Client: The target is a nucleotidyltransferase domain-containing protein from Oscillospiraceae: MANMNQARLEELTGIISRTVTAEQVYLFGSYAYGTPNEDSDLDLYVVIPDGSIPPAEAVKRIRRALCPVQDMPMDVVACRASTFRQRQQGPSLERTIARKGVLLYGQPEPEQRMA

My starting minibinder is: MLKTYRFKEFRFDVVILAKSKEEAIKIAKGFGVNDIENIEEIKSEKGVKKLLKKIKKRMDKYLPKEDKEEFEKEIKKSFKSGGIALSIN

A model of the two together, with the target as the first chain:
């Protein structure tokens, strides 16, 4: 069962990465660091290049591509890479994702300066 | 005197404490807000409490306990000294 969950995540991120140009895909929310239940969303955060399509369009395309294989509630969020980095400078969802999210695709952010 | 500003861009809220609209916009641009026309000053204490309550529900949904606690401290600091109170989708 644990291996099947990883294989499912790889299938979903494969669909995402073939649908839009993504720099990273993260899992966040209860499946990443909580105790998910049957009603929990699968929360996915997609970082796209600054020069690519708008985040809203990226989300639309991704949701369309996932629809045929979706078997549970899913929440898909997207933002541009520069915004993702800038939001990490203060209290934000993006800071939590960069620190504690599960990287499903791409390269991790460069190590942030420690105090 | 600090004022409470809200930027709603795409599907997230950014809440900033600043002395003026111009200062809030400068802070927001450094924080990755591109659509500054959606700036709103929340002038009433009741309105600020309502906004913070709504956004804290989203923190409960998406953040681990340690991060929620850190965010609460940063929100309090921003109301005293200005800056980013929080940002969440």
């Amino acid at each position: 069962m644990a291996n099947m969950n990883q294989a499912r995540l790889e299938e979903l991120t494969g669909i995402i990465s073939r649908t839009v140009t993504a720099e990273q895909v993260y899992l966040f929310g209860s499946y990443a660091y909580g105790t998910p239940n049957e009603d929990s969303d699968l929360d996915l955060y997609v970082v796209i290049p600054d020069g690519s399509i708008p985040p809203a369009e990226a989300v639309k395309r991704i949701r369309r591509a996932l629809c045929p294989v979706q078997d549970m509630p899913m929440d898909v969020v997207a933002c541009r890479a520069s915004t993702f980095r800038q939001r990490q400078q203060g209290p934000s969802l993006e800071r939590t994702i960069a620190r504690k999210g599960v990287l499903l695709y791409g390269q991790p952010e460069p190590e942030q300066r420690m105090a | 005197m600090l004022k409470t500003y809200r930027f709603k861009e795409f599907r997230f809220d950014v809440v900033i404490l600043a002395k003026s609209k111009e200062e809030a916009i400068k802070i927001a641009k450094g924080f990755g807000v591109n659509d500054i026309e959606n700036i709103e000053e929340i002038k009433s204490e009741k309105g600020v409490k309502k906004l913070l309550k709504k956004i804290k529900k989203r923190m409960d949904k998406y953040l681990p306990k340690e991060d929620k606690e850190e965010f609460e401290k940063e929100i309090k600091k921003s109301f005293k000294s200005g800056g980013i109170a929080l940002s969440i989708n």

Consultant: All structures and binding effects here are computed, not measured.

Client: The binder's E9 and E74 form salt bridges with the target's R87 and R95, while E74 and, faintly, L86 touch target P91. What's the likely effect of E9S+E74S+L86A?

Consultant: Likely a large loss in binding. Both bridges go, as does the backbone hydrogen bond from binder S87 to target P91. The smaller side chains probably leave this edge poorly anchored.

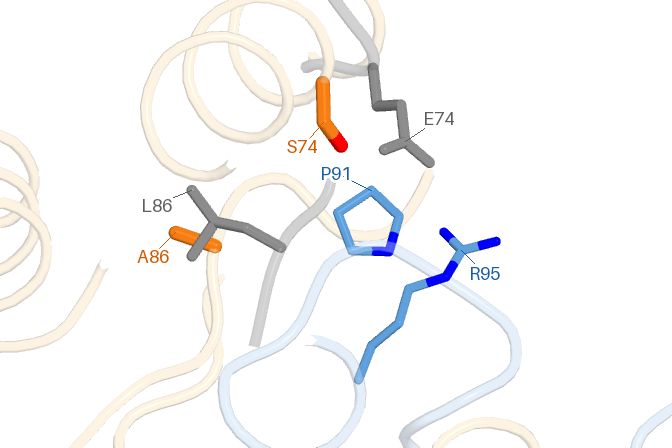
E74S and L86A near target P91 and R95, with old side chains gray, new ones orange and target residues blue. Only one of the repeated predictions is pictured each time, with dashes for its possible hydrogen bonds; a bond that most other predictions lack is treated as absent in the text.

Client: D67 holds the target's T96 and K100, E70 its R95 and R99, F71 its P91 and S92, and I84 its P91. Briefly: D67P+E70N+F71L+I84R and binding?

Consultant: The mutant is predicted to impair it severely, and has no reliable docked structure. Proline may distort the binder's third helix, but the other edits could also contribute.

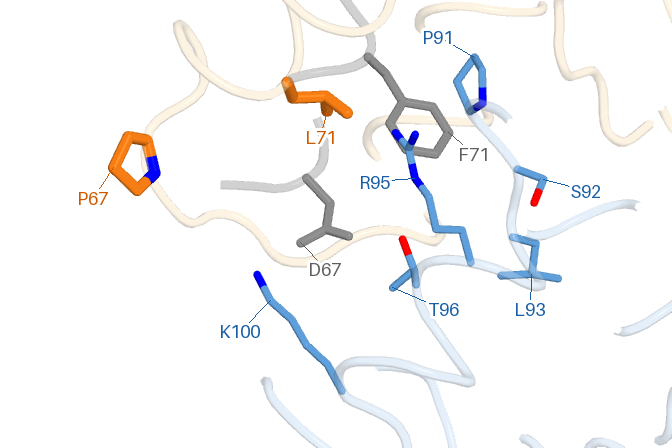
F71L and D67P overlaid on the earlier pose, near target P91, T96 and K100.

Client: F10 rests on the target's P55, A56 and V59, and P64 on its Y33, T96 and K100. G30 grazes its Q86, and E74 pairs with its R95. Is binding worse or better with F10L+G30L+P64A+E74D?

Consultant: Much worse, by prediction. D74 keeps the bridge, but L10 reaches only A56 and A64 loses T96, so reduced packing may be responsible.

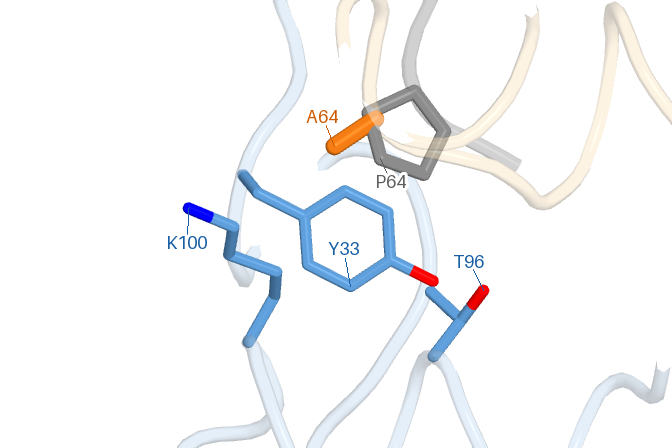
P64A beside target Y33, T96 and K100.

Client: F12 lies against the target's R87, and P64 against its Y33, T96 and K100. Is F12Y+P64V something I'd regret ordering?

Consultant: Probably; predicted binding gets far worse, with no trustworthy pose. Proline's rigidity may matter in that binder loop, though the added hydroxyl at 12 can't be excluded.

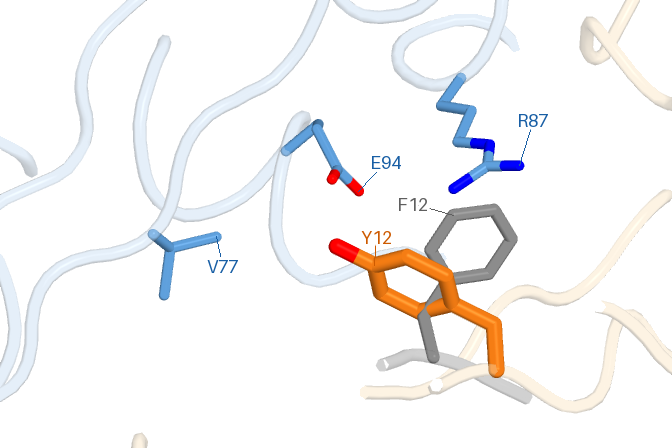
F12Y near target V77, R87 and E94.

Client: E66 pairs with the target's K100, and E70 with its R95 and R99. K29 brushes its Q86, and N89 its V77 and L93. How does K29T+E66R+E70D+N89T look?

Consultant: Unremarkable, with predicted binding about unchanged. Those salt bridges vanish, while T89 packs against target L93 and binder F12 gains target Y45 and E94. Either the bridges matter little or the packing compensates.

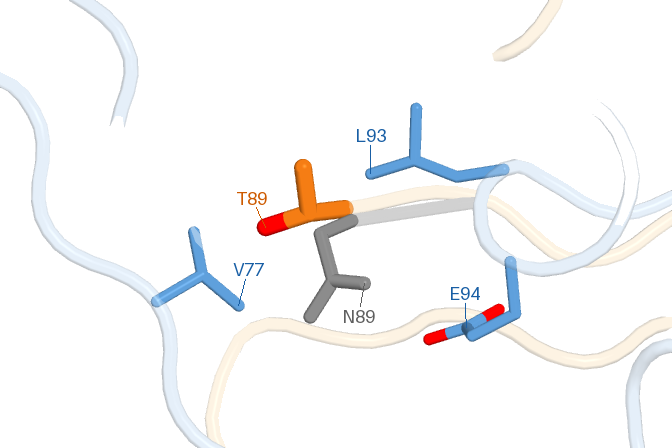
N89T near target V77, L93 and E94.

Client: F10 covers the target's P55, A56 and V59, and P64 meets its Y33. Would F10S+P64D tighten or loosen the grip?

Consultant: Loosen it greatly, the predictions say. D64 gains a salt bridge to target K100 but leaves Y33 and T96, and S10 hardly reaches its patch. One charge pair apparently can't replace that nonpolar contact.

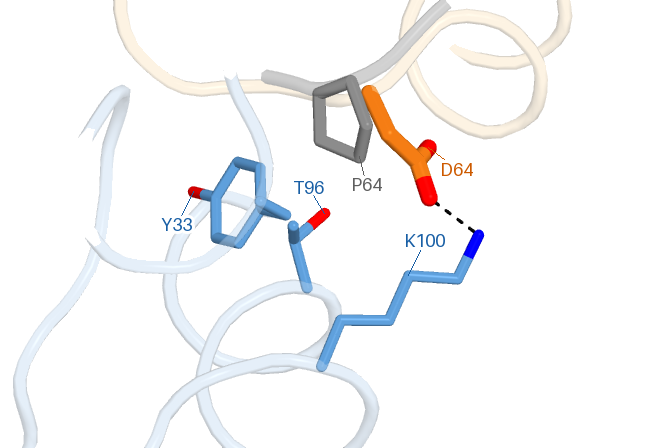
P64D beside target Y33, T96 and K100.

Client: Y62 sits against the target's F28 and D43 and hydrogen-bonds to its Y33 and D75, while P64 also touches Y33. What's the likely effect of Y62V+P64D?

Consultant: Likely a large loss, with no dependable pose. Valine lacks tyrosine's reach and polar tip, but P64D is also a suspect.

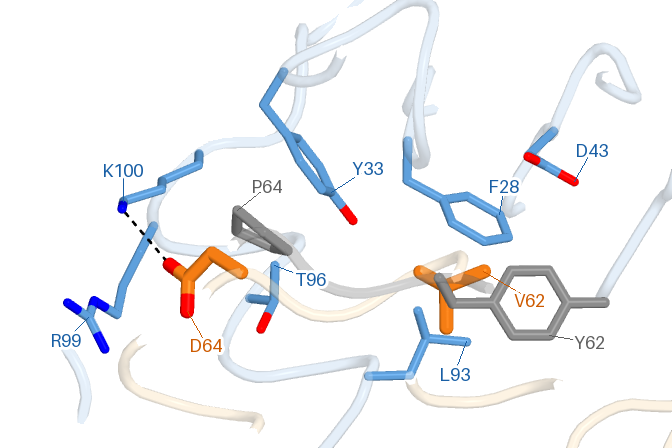
Y62V and P64D near target F28, Y33, D43 and K100.

Client: G30 skims the target's Q86, P64 meets its Y33, T96 and K100, and F71 its P91 and S92. F79 makes no lasting contact. Briefly: G30F+P64S+F71H+F79K and binding?

Consultant: Predicted to impair it heavily. F30 gains a backbone hydrogen bond to Q86, but S64 keeps only K100 and H71 only P91. Thinner packing plausibly outweighs the gain.

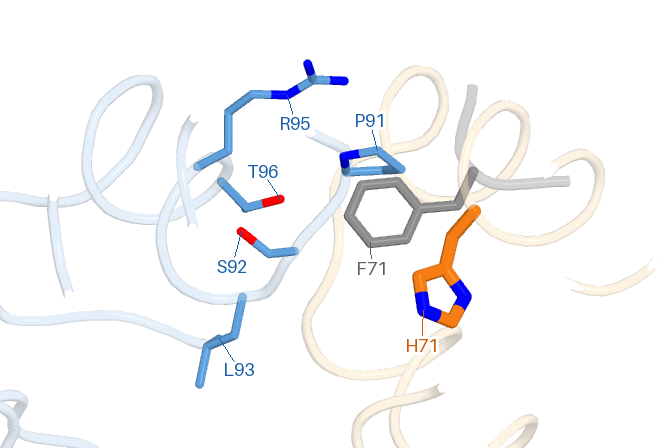
F71H near target P91, S92 and T96.

Client: F10 and P64 occupy the target's patches around A56 and Y33, G30 just reaches its Q86, and S78 has no steady partner. Worse or better with F10D+G30K+P64D+S78L?

Consultant: Far worse, as modelled, and the placement is uncertain. Two nonpolar contact residues become charged, which probably suits neither patch.

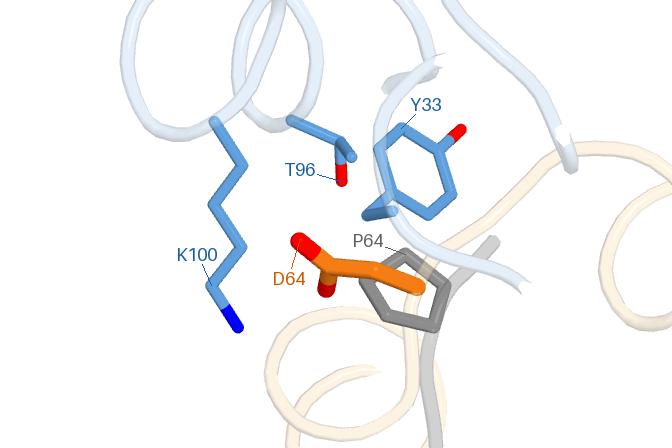
P64D overlaid on the earlier pose, beside target Y33, T96 and K100.

Client: F12 leans on the target's R87, and E70 bridges to its R95 and R99. Would I regret ordering F12I+E70Q?

Consultant: Not really; predicted binding is about the same. I12 still packs against R87, while Q70 only grazes the other two arginines. Neither the ring nor the charge seems essential here.

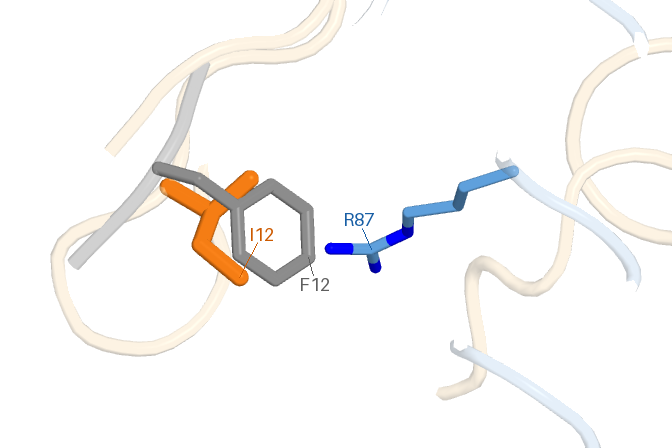
F12I beside target R87.

Client: Y62 contacts the target's F28, Y33, D43 and D75, and F71 its P91 and S92. L17 has no steady partner. How does L17V+Y62K+F71Y look?

Consultant: Promising: predicted binding improves, and this mutant replaces the starting design as the incumbent. K62 keeps the backbone bond to Y33 and forms salt bridges with D43 and D75. Y71 packs against target P91 and R95 and hydrogen-bonds to T96. Both plausibly help, lysine by matching an acidic patch and tyrosine by adding a hydroxyl, but neither is isolated.

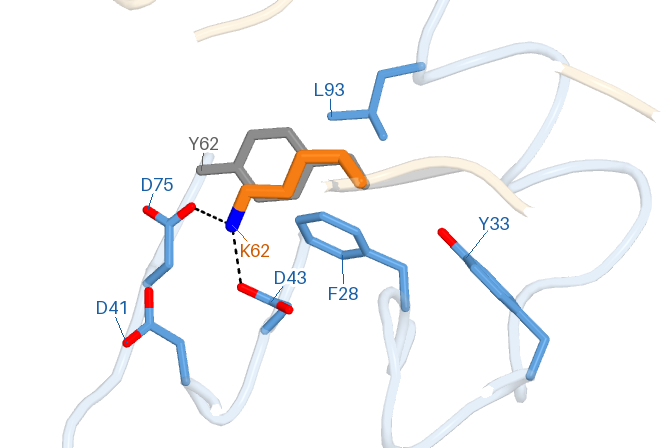
Y62K near target Y33, D41, D43 and D75.

Client: K62 now pairs with the target's D43 and D75, and E70 with its R95 and R99. Y71 bonds to its T96, and L86 touches its P91. Would K62S+E70K+Y71F+L86F tighten or loosen the grip?

Consultant: Loosen it, by prediction. S62 loses the bridges, F71 loses the hydrogen bonds, and K70 puts a positive charge near R99. Any of these could contribute.

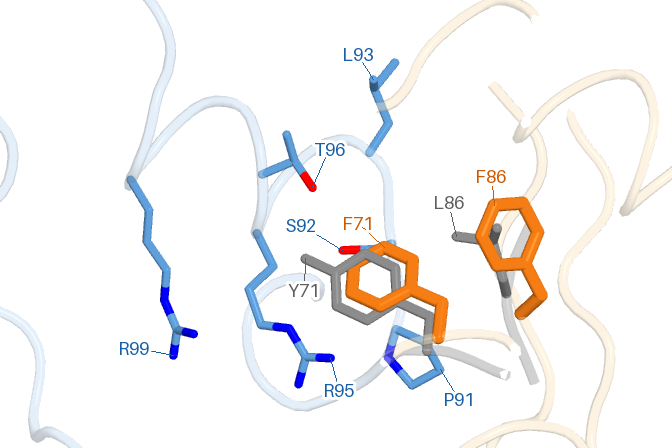
Y71F and L86F near target P91, R95 and T96.

Client: In the incumbent, E9 has no steady contact, F10 touches the target's A56, L63 its L93 and T96, and E74 its P91 and R95. What's the likely effect of E9D+F10H+L63P+E74S?

Consultant: Likely a large loss, with no credible pose. Proline may bend the binder's loop at 63, and serine can't form E74's salt bridge.

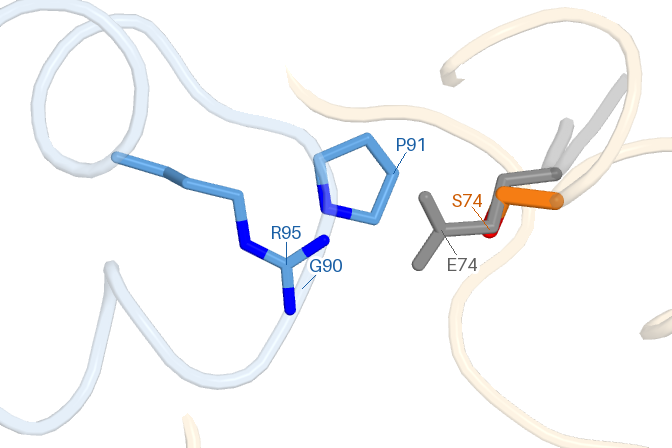
E74S near target G90, P91 and R95.

Client: D35, S78 and F79 make no lasting target contact, and A85 only brushes the target's P91. Briefly: D35E+S78N+F79L+A85V and binding?

Consultant: Predicted to improve it, so this becomes the incumbent. The edited positions gain no contacts, leaving the cause unclear. Binder M59 now meets target P91 and S92, and K62 meets target F28, perhaps through subtle repacking.

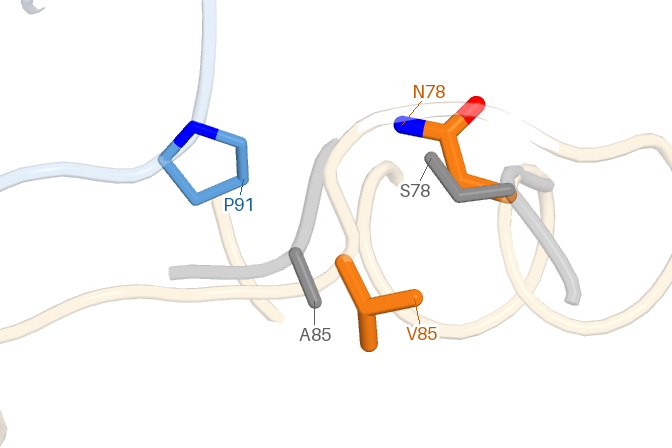
A85V and S78N with target P91.

Client: R11 pairs with the target's D75 but sits near its positive R63. G30 skims its Q86 and Q89, and E70 bridges to its R95 and R99. Worse or better with R11Y+G30S+E70Q?

Consultant: Worse, as modelled. Y11 packs against target V59 but gives up the D75 bridge, Q70 loses its bridges, and binder K62 loses one to target D41. E70Q was tolerated earlier, so weaker pairing with the acidic patch may matter more.

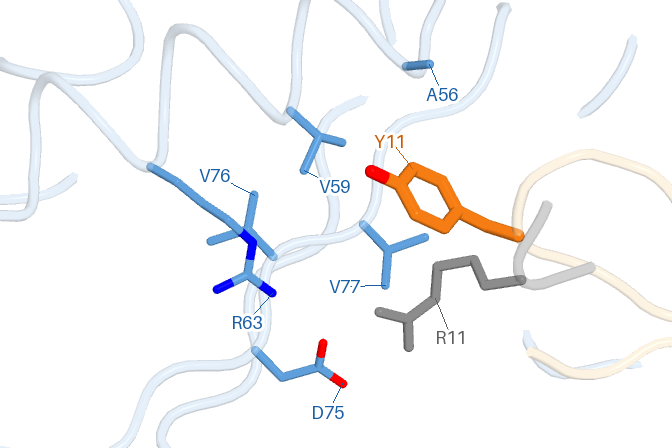
R11Y near target V59, R63 and D75.

Client: L63 and D67 touch the target's T96, D67 and E74 pair with its K100 and R95, and L86 grazes its P91. Would I regret ordering L63A+D67N+E74F+L86A?

Consultant: Probably; predicted binding drops sharply. Both alanines lose contact. N67 still bonds to T96 and F74 still meets P91, but both salt bridges disappear. Lost packing and charge pairing likely add up.

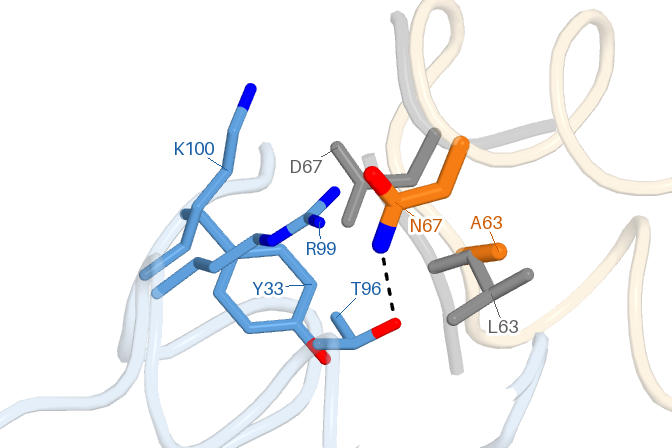
D67N and L63A near target T96 and K100.

Client: F31 rests on the target's R87 and G90, while L52 has no steady partner. How does F31L+L52I look?

Consultant: Promising: predicted binding improves, giving a new incumbent. L31 packs against target Q86 and R87 and makes a backbone hydrogen bond to R87, while binder I84 gains target Q89 and G90. The smaller leucine may seat better, though L52I could act indirectly.

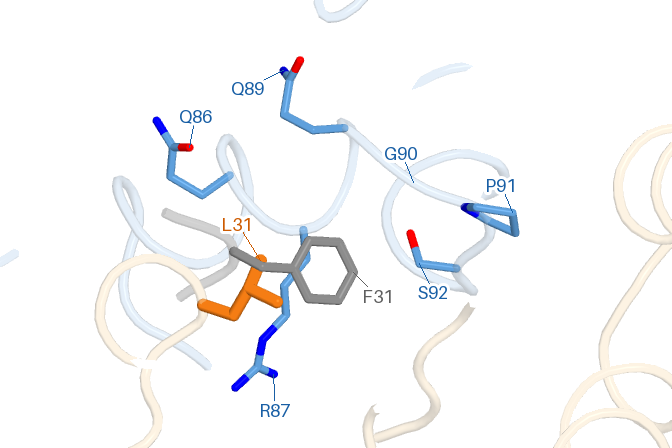
F31L near target Q86, R87 and G90.

Client: Which design comes out best?

Consultant: That incumbent, carrying L17V+F31L+D35E+L52I+Y62K+F71Y+S78N+F79L+A85V. It is predicted to bind far better than the start, with a confidently modelled interface: MLKTYRFKEFRFDVVIVAKSKEEAIKIAKGLGVNEIENIEEIKSEKGVKKLIKKIKKRMDKKLPKEDKEEYEKEIKKNLKSGGIVLSIN

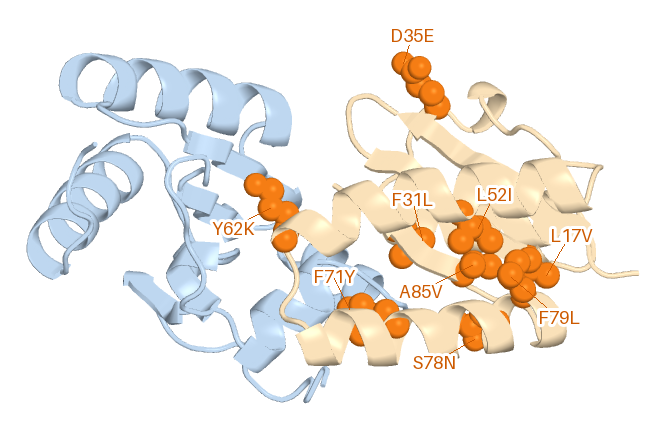
The final complex, target pale blue and binder pale orange, with changed side chains as orange spheres.

Client: What does this target want from a binder?

Consultant: The predictions favor positive side chains at binder positions 11 and 62, facing the target's D41, D43 and D75, and acidic ones at 67 and 74, facing its K100 and R95. The acids at 66 and 70 look more negotiable.

They also favor tyrosine at 71, packing against target P91 and bonding to T96, with leucine at 63 and proline at 64 covering target L93, T96 and Y33. Nonpolar residues at 12 and 31 suit target R87, and binder S87 adds a backbone bond to P91.

Avoid replacing the binder's P64 or F10, shrinking its L63, or adding proline at 63 or 67. Every such mutant is predicted to bind far worse, although each also carries other edits.